# Reading a Helical Interface: A Minibinder Against a Flavobacterium Metal Sensor

## How the starting design sits

Our target is a periplasmic heavy metal sensor from an unclassified Flavobacterium, a helical protein whose modelled chain may be one domain of something larger.

Target sequence: MLFHLSNGPKDFRGPRKEPKEIIIEKLHFDSKQIAQYEALIATHRNTINTLDSTIKKLKRELYATLIENETPTNKTDSLFQAITEKQMAIEKVHFNHFLDIKKICKEEQLADYENLTAELAKIFSNKPPKK

The binder is a small protein of three helices.

Starting design: QFDGLKFSSFEEYENFQKLESWLEELEELAEEKKRTGDPEIIKEADKVFNRFVLLMQMLTDEEQEKLREVFDYGQEILDEIKAQ

Folding the sequences together gives this model.
């Protein structure tokens, strides 16, 4: 009997899914909701990529000042402020992204949304100790 | 297993460590389900994998690309748990 050891032409697991496809399945979005969700994702990704790039540039400018004989305090204070503003923008963009997903949901989908996002706080918990 | 990964920041490395810890949880759940046959393990595995999905949503495109293999491996373990 070969059925449990046979190597067919394909992996029985099927193709890998993108994170967005998994969300669509878990929330049972219909075609209109999928279109709305994909527009939210596109905006969210573009904004996060831009903010991340900007913060990296600001940090490079900040640490480049360390080679100067005197600290240019006006410049470094401005860079601290700009970095802080961009970091806060990242947090708001993430939070509002999940809030916007909730707004797409119908009332009968809200339990699925809550089950999915109940894990959000756990992303920010301490790492489990390794044993 | 993921030894070729290079990280450009401490934050990227922390995210990798989170995914790696959750992979270990999924592997332990897969072994437990093989041993016990308990269908409730699927619910626990789904919760752990939701963390993968949510974290990936918060990453830049570059970071998602770097961690794609780790994410895909977690998906494979979850599929195995469900198929057992």
């Amino acid at each position: 009997m070969l059925f449990h050891l046979s190597n067919g032409p394909k992996d029985f697991r099927g193709p890998r899914k993108e994170p967005k496809e998994i969300i669509i399945e878990k929330l049972h979005f219909d075609s209109k909701q999928i279109a709305q969700y994909e527009a939210l994702i596109a905006t969210h990704r573009n904004t996060i990529n831009t903010l991340d790039s900007t913060i990296k540039k600001l940090k490079r400018e900040l640490y480049a000042t360390l080679i100067e004989n005197e600290t240019p305090t006006n410049k470094t204070d401005s860079l601290f402020q700009a970095i802080t503003e961009k970091q806060m923008a990242i947090e708001k963009v993430h939070f509002n992204h999940f809030l916007d997903i909730k707004k797409i949901c119908k009332e009968e989908q809200l339990a699925d949304y809550e089950n999915l996002t109940a894990e959000l706080a756990k992303i920010f918990s301490n790492k489990p100790p390794k044993k | 297993q993921f030894d070729g990964l290079k990280f450009s920041s401490f934050e990227e490395y922390e995210n990798f460590q989170k995914l790696e810890s959750w992979l270990e949880e999924l592997e332990e759940l897969a072994e437990e389900k093989k041993r016990t046959g308990d269908p409730e393990i699927i619910k626990e595995a789904d919760k752990v994998f939701n963390r993968f999905v949510l974290l990936m949503q918060m990453l830049t495109d570059e970071e998602q690309e770097k961690l794609r293999e780790v994410f895909d491996y977690g998906q494979e373990i979850l599929d195995e748990i469900k198929a057992q």

Let's walk across the interface. Helix 2 of the binder runs through the middle. Its Val53 sits against the target's Pro19, Ile22 and Ile23, while Leu54 reaches the target's Phe98, Leu116, Leu120 and Ile123. Met58 lies against the target's His94, Phe98 and Phe124. On helix 1, Trp22 covers the target's Ile123. Helix 3 contributes Phe71, resting on the target's Pro19 and Ile22, and a charged fringe: Asp61 pairs with the target's Arg45, Arg68 with its Glu18, and Glu76 with its Arg16.

One caution before we begin: the structures are computed models, and every verdict on binding rests on a predicted score for the interface, not on a measurement. Each trial is compared with the template, meaning the best design so far.

## The outer faces of helices 2 and 3

Trial 1 makes D46N/D79T, one substitution on helix 2 and one on helix 3. The modelled interface neither improves nor deteriorates, so the starting design remains the template. Residue 46 grazes the target's Lys26 both as aspartate and as asparagine. Asp79 has no lasting partner, and Thr79 only brushes the target's Pro15. Neither acid forms a salt bridge in the template, which may be why removing the two charges costs so little.

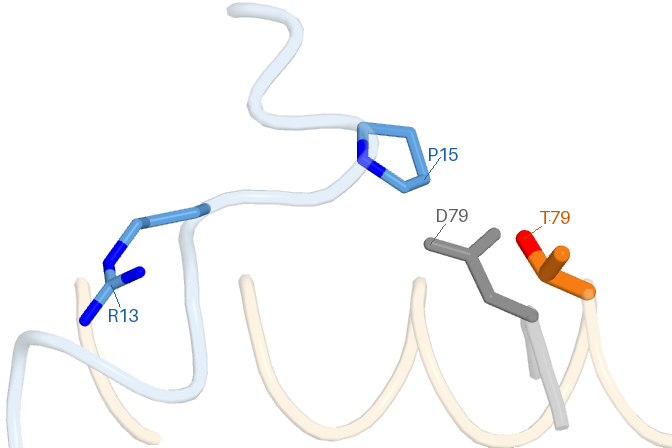
Close-up of D79T, old side chain in gray and new one in orange, with the target's Arg13 and Pro15 in blue. The close-ups each come from a single predicted structure, whose polar contacts are dashed; some don't hold up in repeat predictions, and the text doesn't count them.

Trial 2 is R68L, on helix 3. Predicted affinity stays level, and the template is unchanged. Here a contact really does disappear: Arg68 pairs with the target's Glu18, and leucine, having no charge, cannot. Elsewhere, the binder's Asp46 picks up a salt bridge with the target's Lys26. One pairing may offset the other, though the model can't prove it.

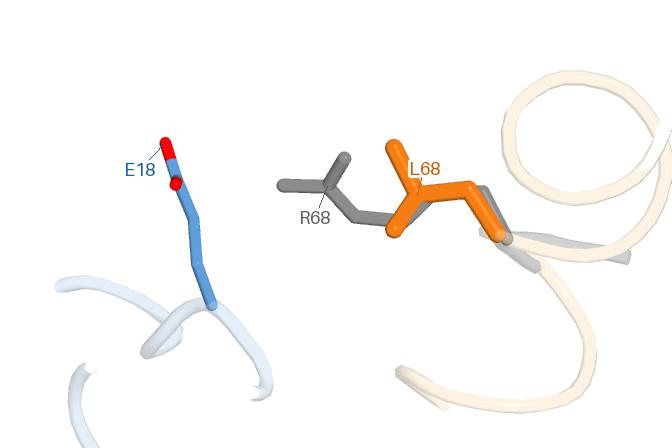
Close-up of R68L, with the target's Glu18.

## Helix 1 and the far part of helix 3

Trial 3 combines W22F on helix 1 with E76D on helix 3. This design ranks higher, and it becomes the new template. Yet the substituted sites look much as they did. Phe22 still covers the target's Ile123, as Trp22 does, and Asp76 still pairs with the target's Arg16, as Glu76 does. The visible changes are elsewhere: the binder's Glu11 gains a salt bridge with the target's Lys59, Arg51 leans on Ile123, and Gln57 hydrogen-bonds to Tyr37, while Lys18 loses its hydrogen bond to the backbone of Ile123. At the two sites we can say only that a smaller aromatic ring and a shorter acid keep the original partners. The gain belongs to the pair, and nothing here divides it between them.

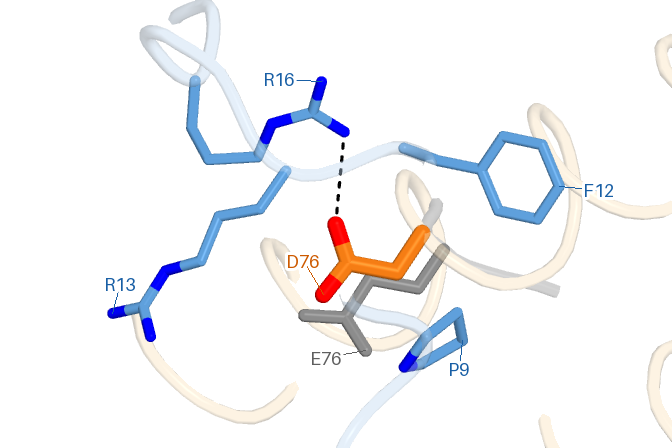
Close-up of E76D, with the target's Pro9, Phe12, Arg13 and Arg16.

## The middle of helix 2

Trial 4 is Q57E, a single substitution near the end of helix 2. It is expected to be a stronger binder, and it becomes the template. Gln57 rests on the target's Pro19, hydrogen-bonds to Tyr37, and makes a backbone hydrogen bond to Arg45. Glu57 keeps the Tyr37 and backbone bonds, then adds a hydrogen bond to His97, a salt bridge with Arg45, and packing against Ile23, Tyr37, His97 and Phe98. There are losses nearby, including Met58's backbone hydrogen bond to His94 and Thr60's packing on Asp52. The likely reason for the gain is charge: glutamate is close to glutamine in size, but its negative charge suits a neighbouring arginine.

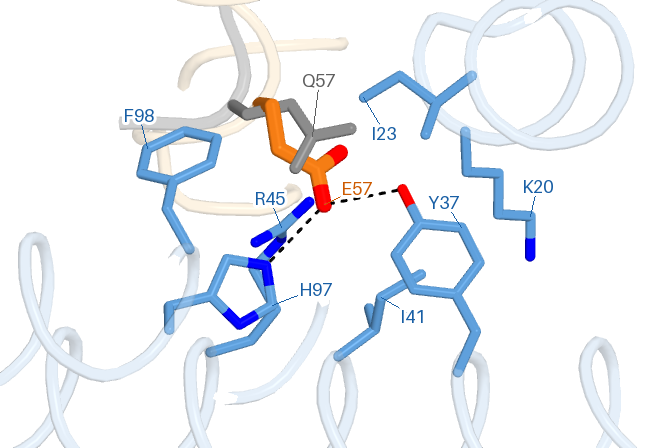
Close-up of Q57E, with the target's Lys20, Ile23, Tyr37, Ile41, Arg45, His97 and Phe98.

## Helix 3, the loop before it, and the outward-facing positions

Trial 5 returns to position 68 with R68K. Predicted affinity doesn't move, and the template stays. In this template Arg68 no longer has a steady partner on the target, and Lys68 doesn't find one, so a swap of one positive residue for another has little to act on. The model does shift at a distance: Glu57 loses its salt bridge and backbone hydrogen bond with the target's Arg45, while Thr60 settles on Asp52. Keep that shift in mind.

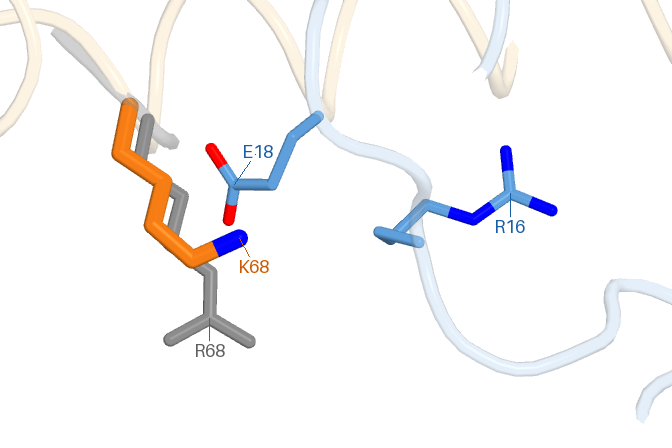
Close-up of R68K, with the target's Arg16 and Glu18.

Trial 6 pairs T60V, in the loop, with Q75E, on helix 3. The two together rank level with the template, which is kept. Val60 sits on the target's Ile48 and Asn49 just as Thr60 does; the side chains are similar in size, and the hydroxyl seems to matter little. Glu75 keeps the hydrogen bond to the backbone of the target's Lys17 but gives up packing on Arg16, and the binder's Asp79 loses its salt bridge with that same arginine.

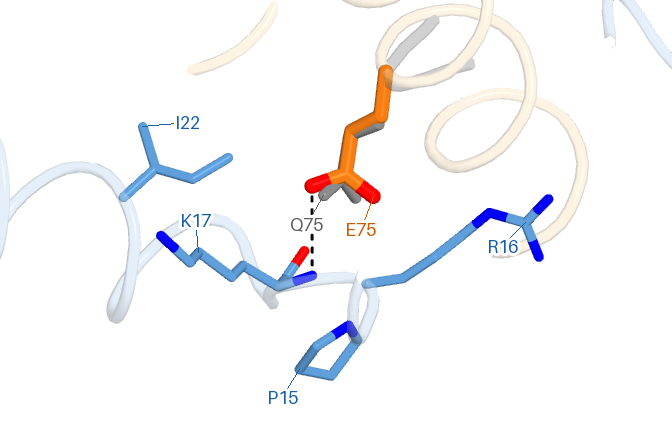
Close-up of Q75E, with the target's Pro15, Arg16, Lys17 and Ile22.

Trial 7 is G4H, in the loop ahead of helix 1. It is predicted neither to improve nor to impair binding, and the template holds. Neither glycine nor histidine meets the target here. Even so, the shift from trial 5 returns: Glu57 lets go of Arg45, and Thr60 moves onto Asp52. Since residue 4 touches nothing, this may be the model wavering between two similar arrangements.

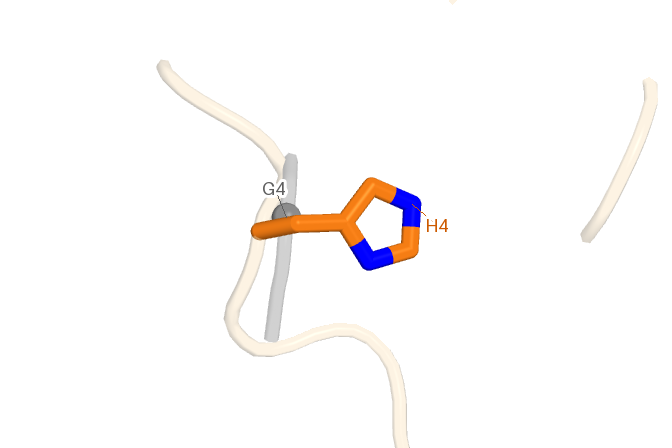
Close-up of G4H, where no target residue is close enough to be drawn.

Trial 8 joins D61S to R68K, both on helix 3. Predicted affinity is again unchanged, and the template remains. Asp61 pairs with the target's Arg45. Ser61 can't make that salt bridge, but it packs on Arg45 and hydrogen-bonds to Asn49 through both backbone and side chain. A small polar residue may therefore make up for the lost charge. Lys68 stays without a partner, as before.

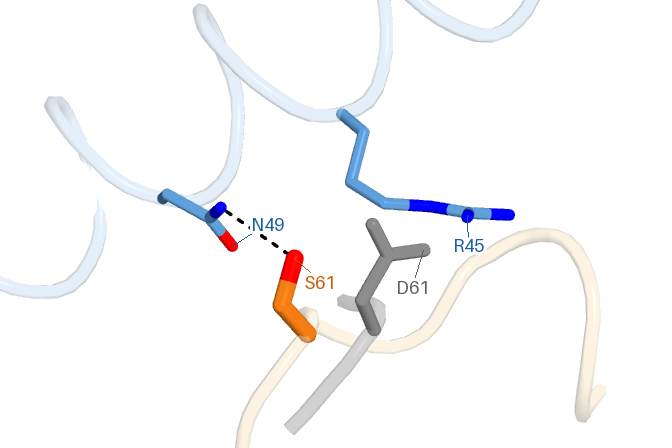
Close-up of D61S, with the target's Arg45 and Asn49.

Trial 9 puts E12Q on helix 1 together with R68K. The pair ranks about where the template does, so nothing is carried forward. Glu12 has no steady contact, Gln12 merely grazes the target's Lys56, and Lys68 is idle. With so little contact at either site, a flat result is unsurprising.

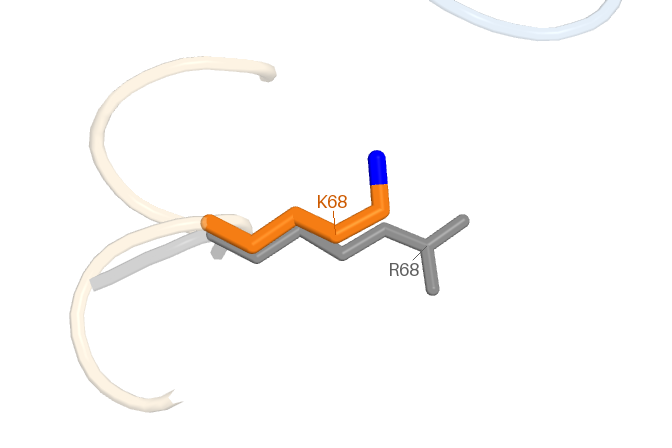
Close-up of R68K from the E12Q/R68K design, where no target residue is close enough to be drawn.

Trial 10 is L67F, on helix 3. The modelled interface is no better and no worse, and the template stands. Both side chains are away from the target, so the larger aromatic ring gains nothing there. Glu57 again loses its hold on Arg45, with no visible cause at position 67.

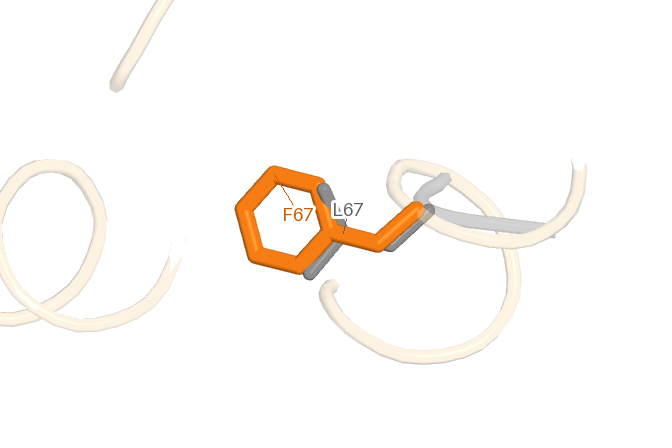
Close-up of L67F, where no target residue is close enough to be drawn.

## From the first residue to the charged end of helix 3

Trial 11 combines Q1F, at the very start of the chain, with D76E on helix 3. Predicted affinity falls, and the template is retained. Phe1 only skims the target's Met1 and Phe3. Glu76 leaves Arg16 and pairs with Arg13 instead, while Glu57 loses its salt bridge with Arg45 and its packing on His97. The longer acid may reach for a less favourable arginine, but the substitutions come together, so the blame can't be assigned. The loosened Arg45 pairing isn't enough of an explanation either, because designs that rank level show it too.

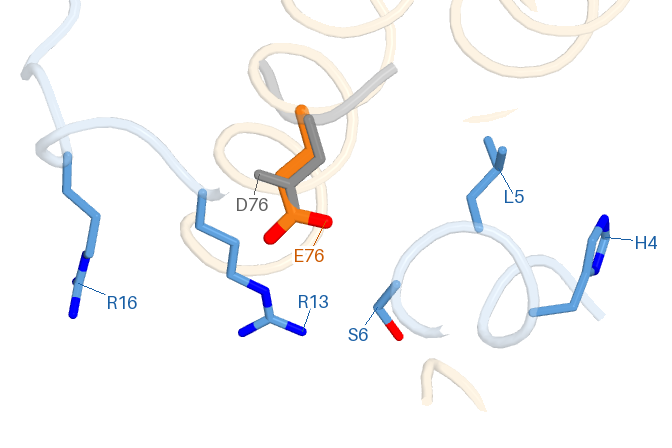
Close-up of D76E, with the target's His4, Leu5, Ser6, Arg13 and Arg16.

## Helix 1 and its flanking loop

Trial 12 is E20L, on helix 1. It ranks alongside the template, which doesn't change. Neither glutamate nor leucine has a steady contact with the target, so swapping charge for grease leaves the interface as it was.

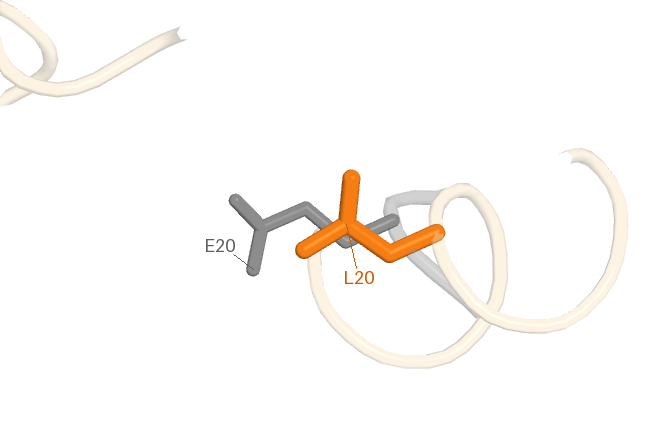
Close-up of E20L, where no target residue is close enough to be drawn.

Trial 13 pairs L5I, in the first loop, with D61S. Predicted affinity is flat once more, and the template stays. Residue 5 is out of contact either way. Ser61 again trades the Arg45 salt bridge for side-chain and backbone hydrogen bonds to Asn49, which fits the idea that a small polar residue can serve here.

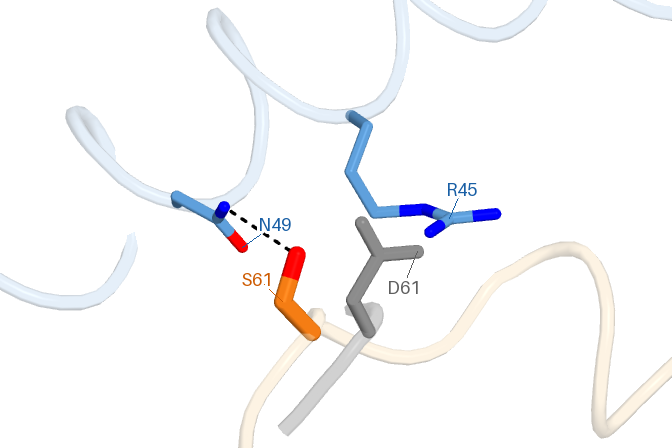
Close-up of D61S from the L5I/D61S design, with the target's Arg45 and Asn49.

Trial 14 is S8T, in the same loop. Binding is predicted to be no stronger and no weaker, and we keep the template. Serine and threonine both just graze the target's Lys56; the extra methyl group apparently finds nothing to rest on.

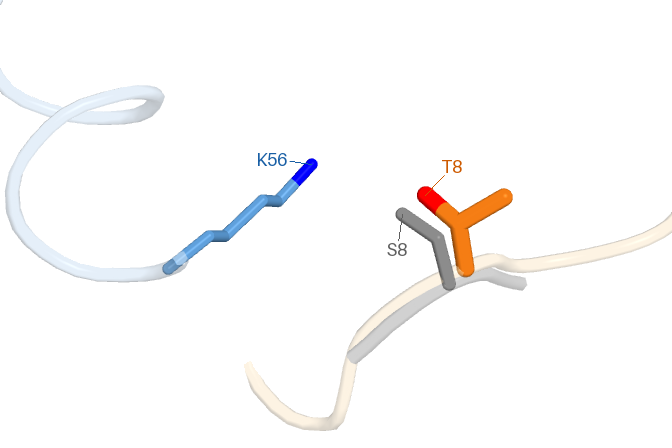
Close-up of S8T, with the target's Lys56.

## Acids facing the target's basic residues

Trial 15 sets E14M on helix 1 beside E57D on helix 2. The design ranks on a par with the template, which remains in place. Position 14 is out of contact throughout. Asp57 keeps the salt bridge with Arg45 and the hydrogen bonds to Tyr37 and His97, but loses packing on Tyr37, His97 and Phe98. Keeping the negative charge may matter more than keeping the full length.

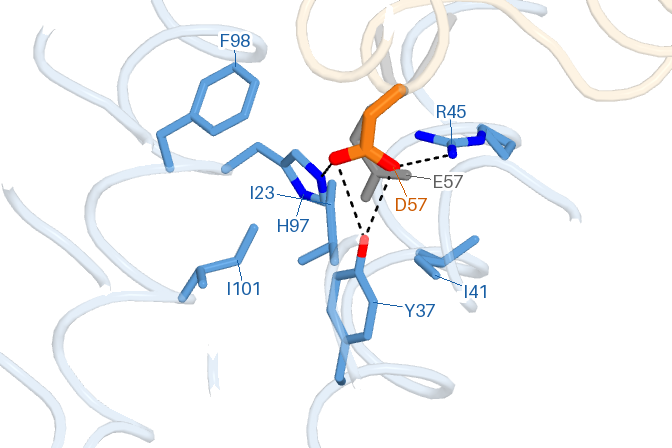
Close-up of E57D, with the target's Ile23, Tyr37, Ile41, Arg45, His97, Phe98 and Ile101.

Trial 16 is E11A, on helix 1. The modelled interface holds its level, and the template is not replaced. Glu11 has a salt bridge with the target's Lys59, and alanine has no charge with which to make one. This pairing probably contributes little to the prediction.

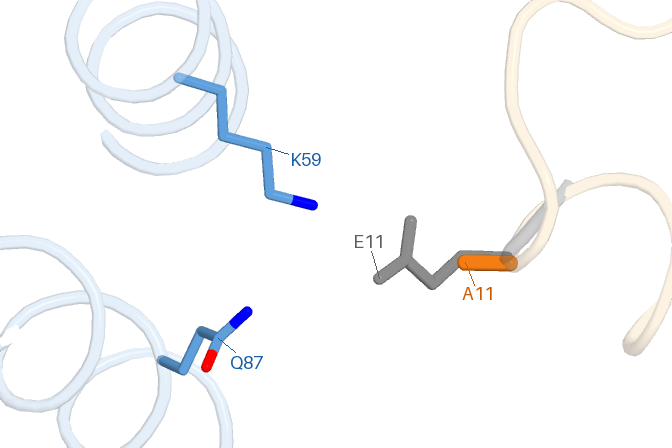
Close-up of E11A, with the target's Lys59 and Gln87.

## The design we end with

The best design overall is the one set by trial 4: the starting sequence with W22F/Q57E/E76D. It is expected to be a stronger binder than the start, and its interface is modelled with confidence.

Final design: QFDGLKFSSFEEYENFQKLESFLEELEELAEEKKRTGDPEIIKEADKVFNRFVLLMEMLTDEEQEKLREVFDYGQDILDEIKAQ

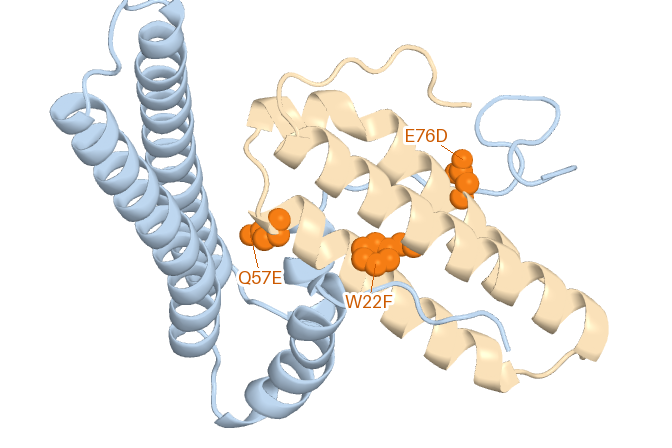
The whole final complex, target in pale blue and binder in pale orange, with the side chains that differ from the start as orange spheres.

## What this target wants from a binder

The predictions favor a greasy helix 2 at the centre. Val53, Leu54, Leu55, Met56 and Met58 meet the target's nonpolar patches, with Phe71 helping from helix 3. No trial substitutes these residues, so their importance is read from contacts alone.

The clearest lesson is position 57, where an acid beats glutamine in the model. It faces the target's Arg45, Tyr37 and His97, and aspartate seems to serve about as well as glutamate.

Position 22 accepts an aromatic residue over Ile123, and position 76 an acid near Arg16. Phenylalanine and aspartate arrive together in a better design, so their separate merits are unknown. Returning to glutamate at 76 coincides with a loss, but alongside Q1F; aspartate is the safer choice, not a proven one. Position 61 takes aspartate or serine, and position 60 threonine or valine.

What should we avoid? Giving up the acid at 57 is the first thing. Beyond that, don't expect much from positions 4, 5, 20 and 67, which don't touch the target, or from isolated salt bridges at the rim, such as those of Glu11 and Arg68. And when a distant contact flickers while the predicted affinity holds still, don't build a story on it.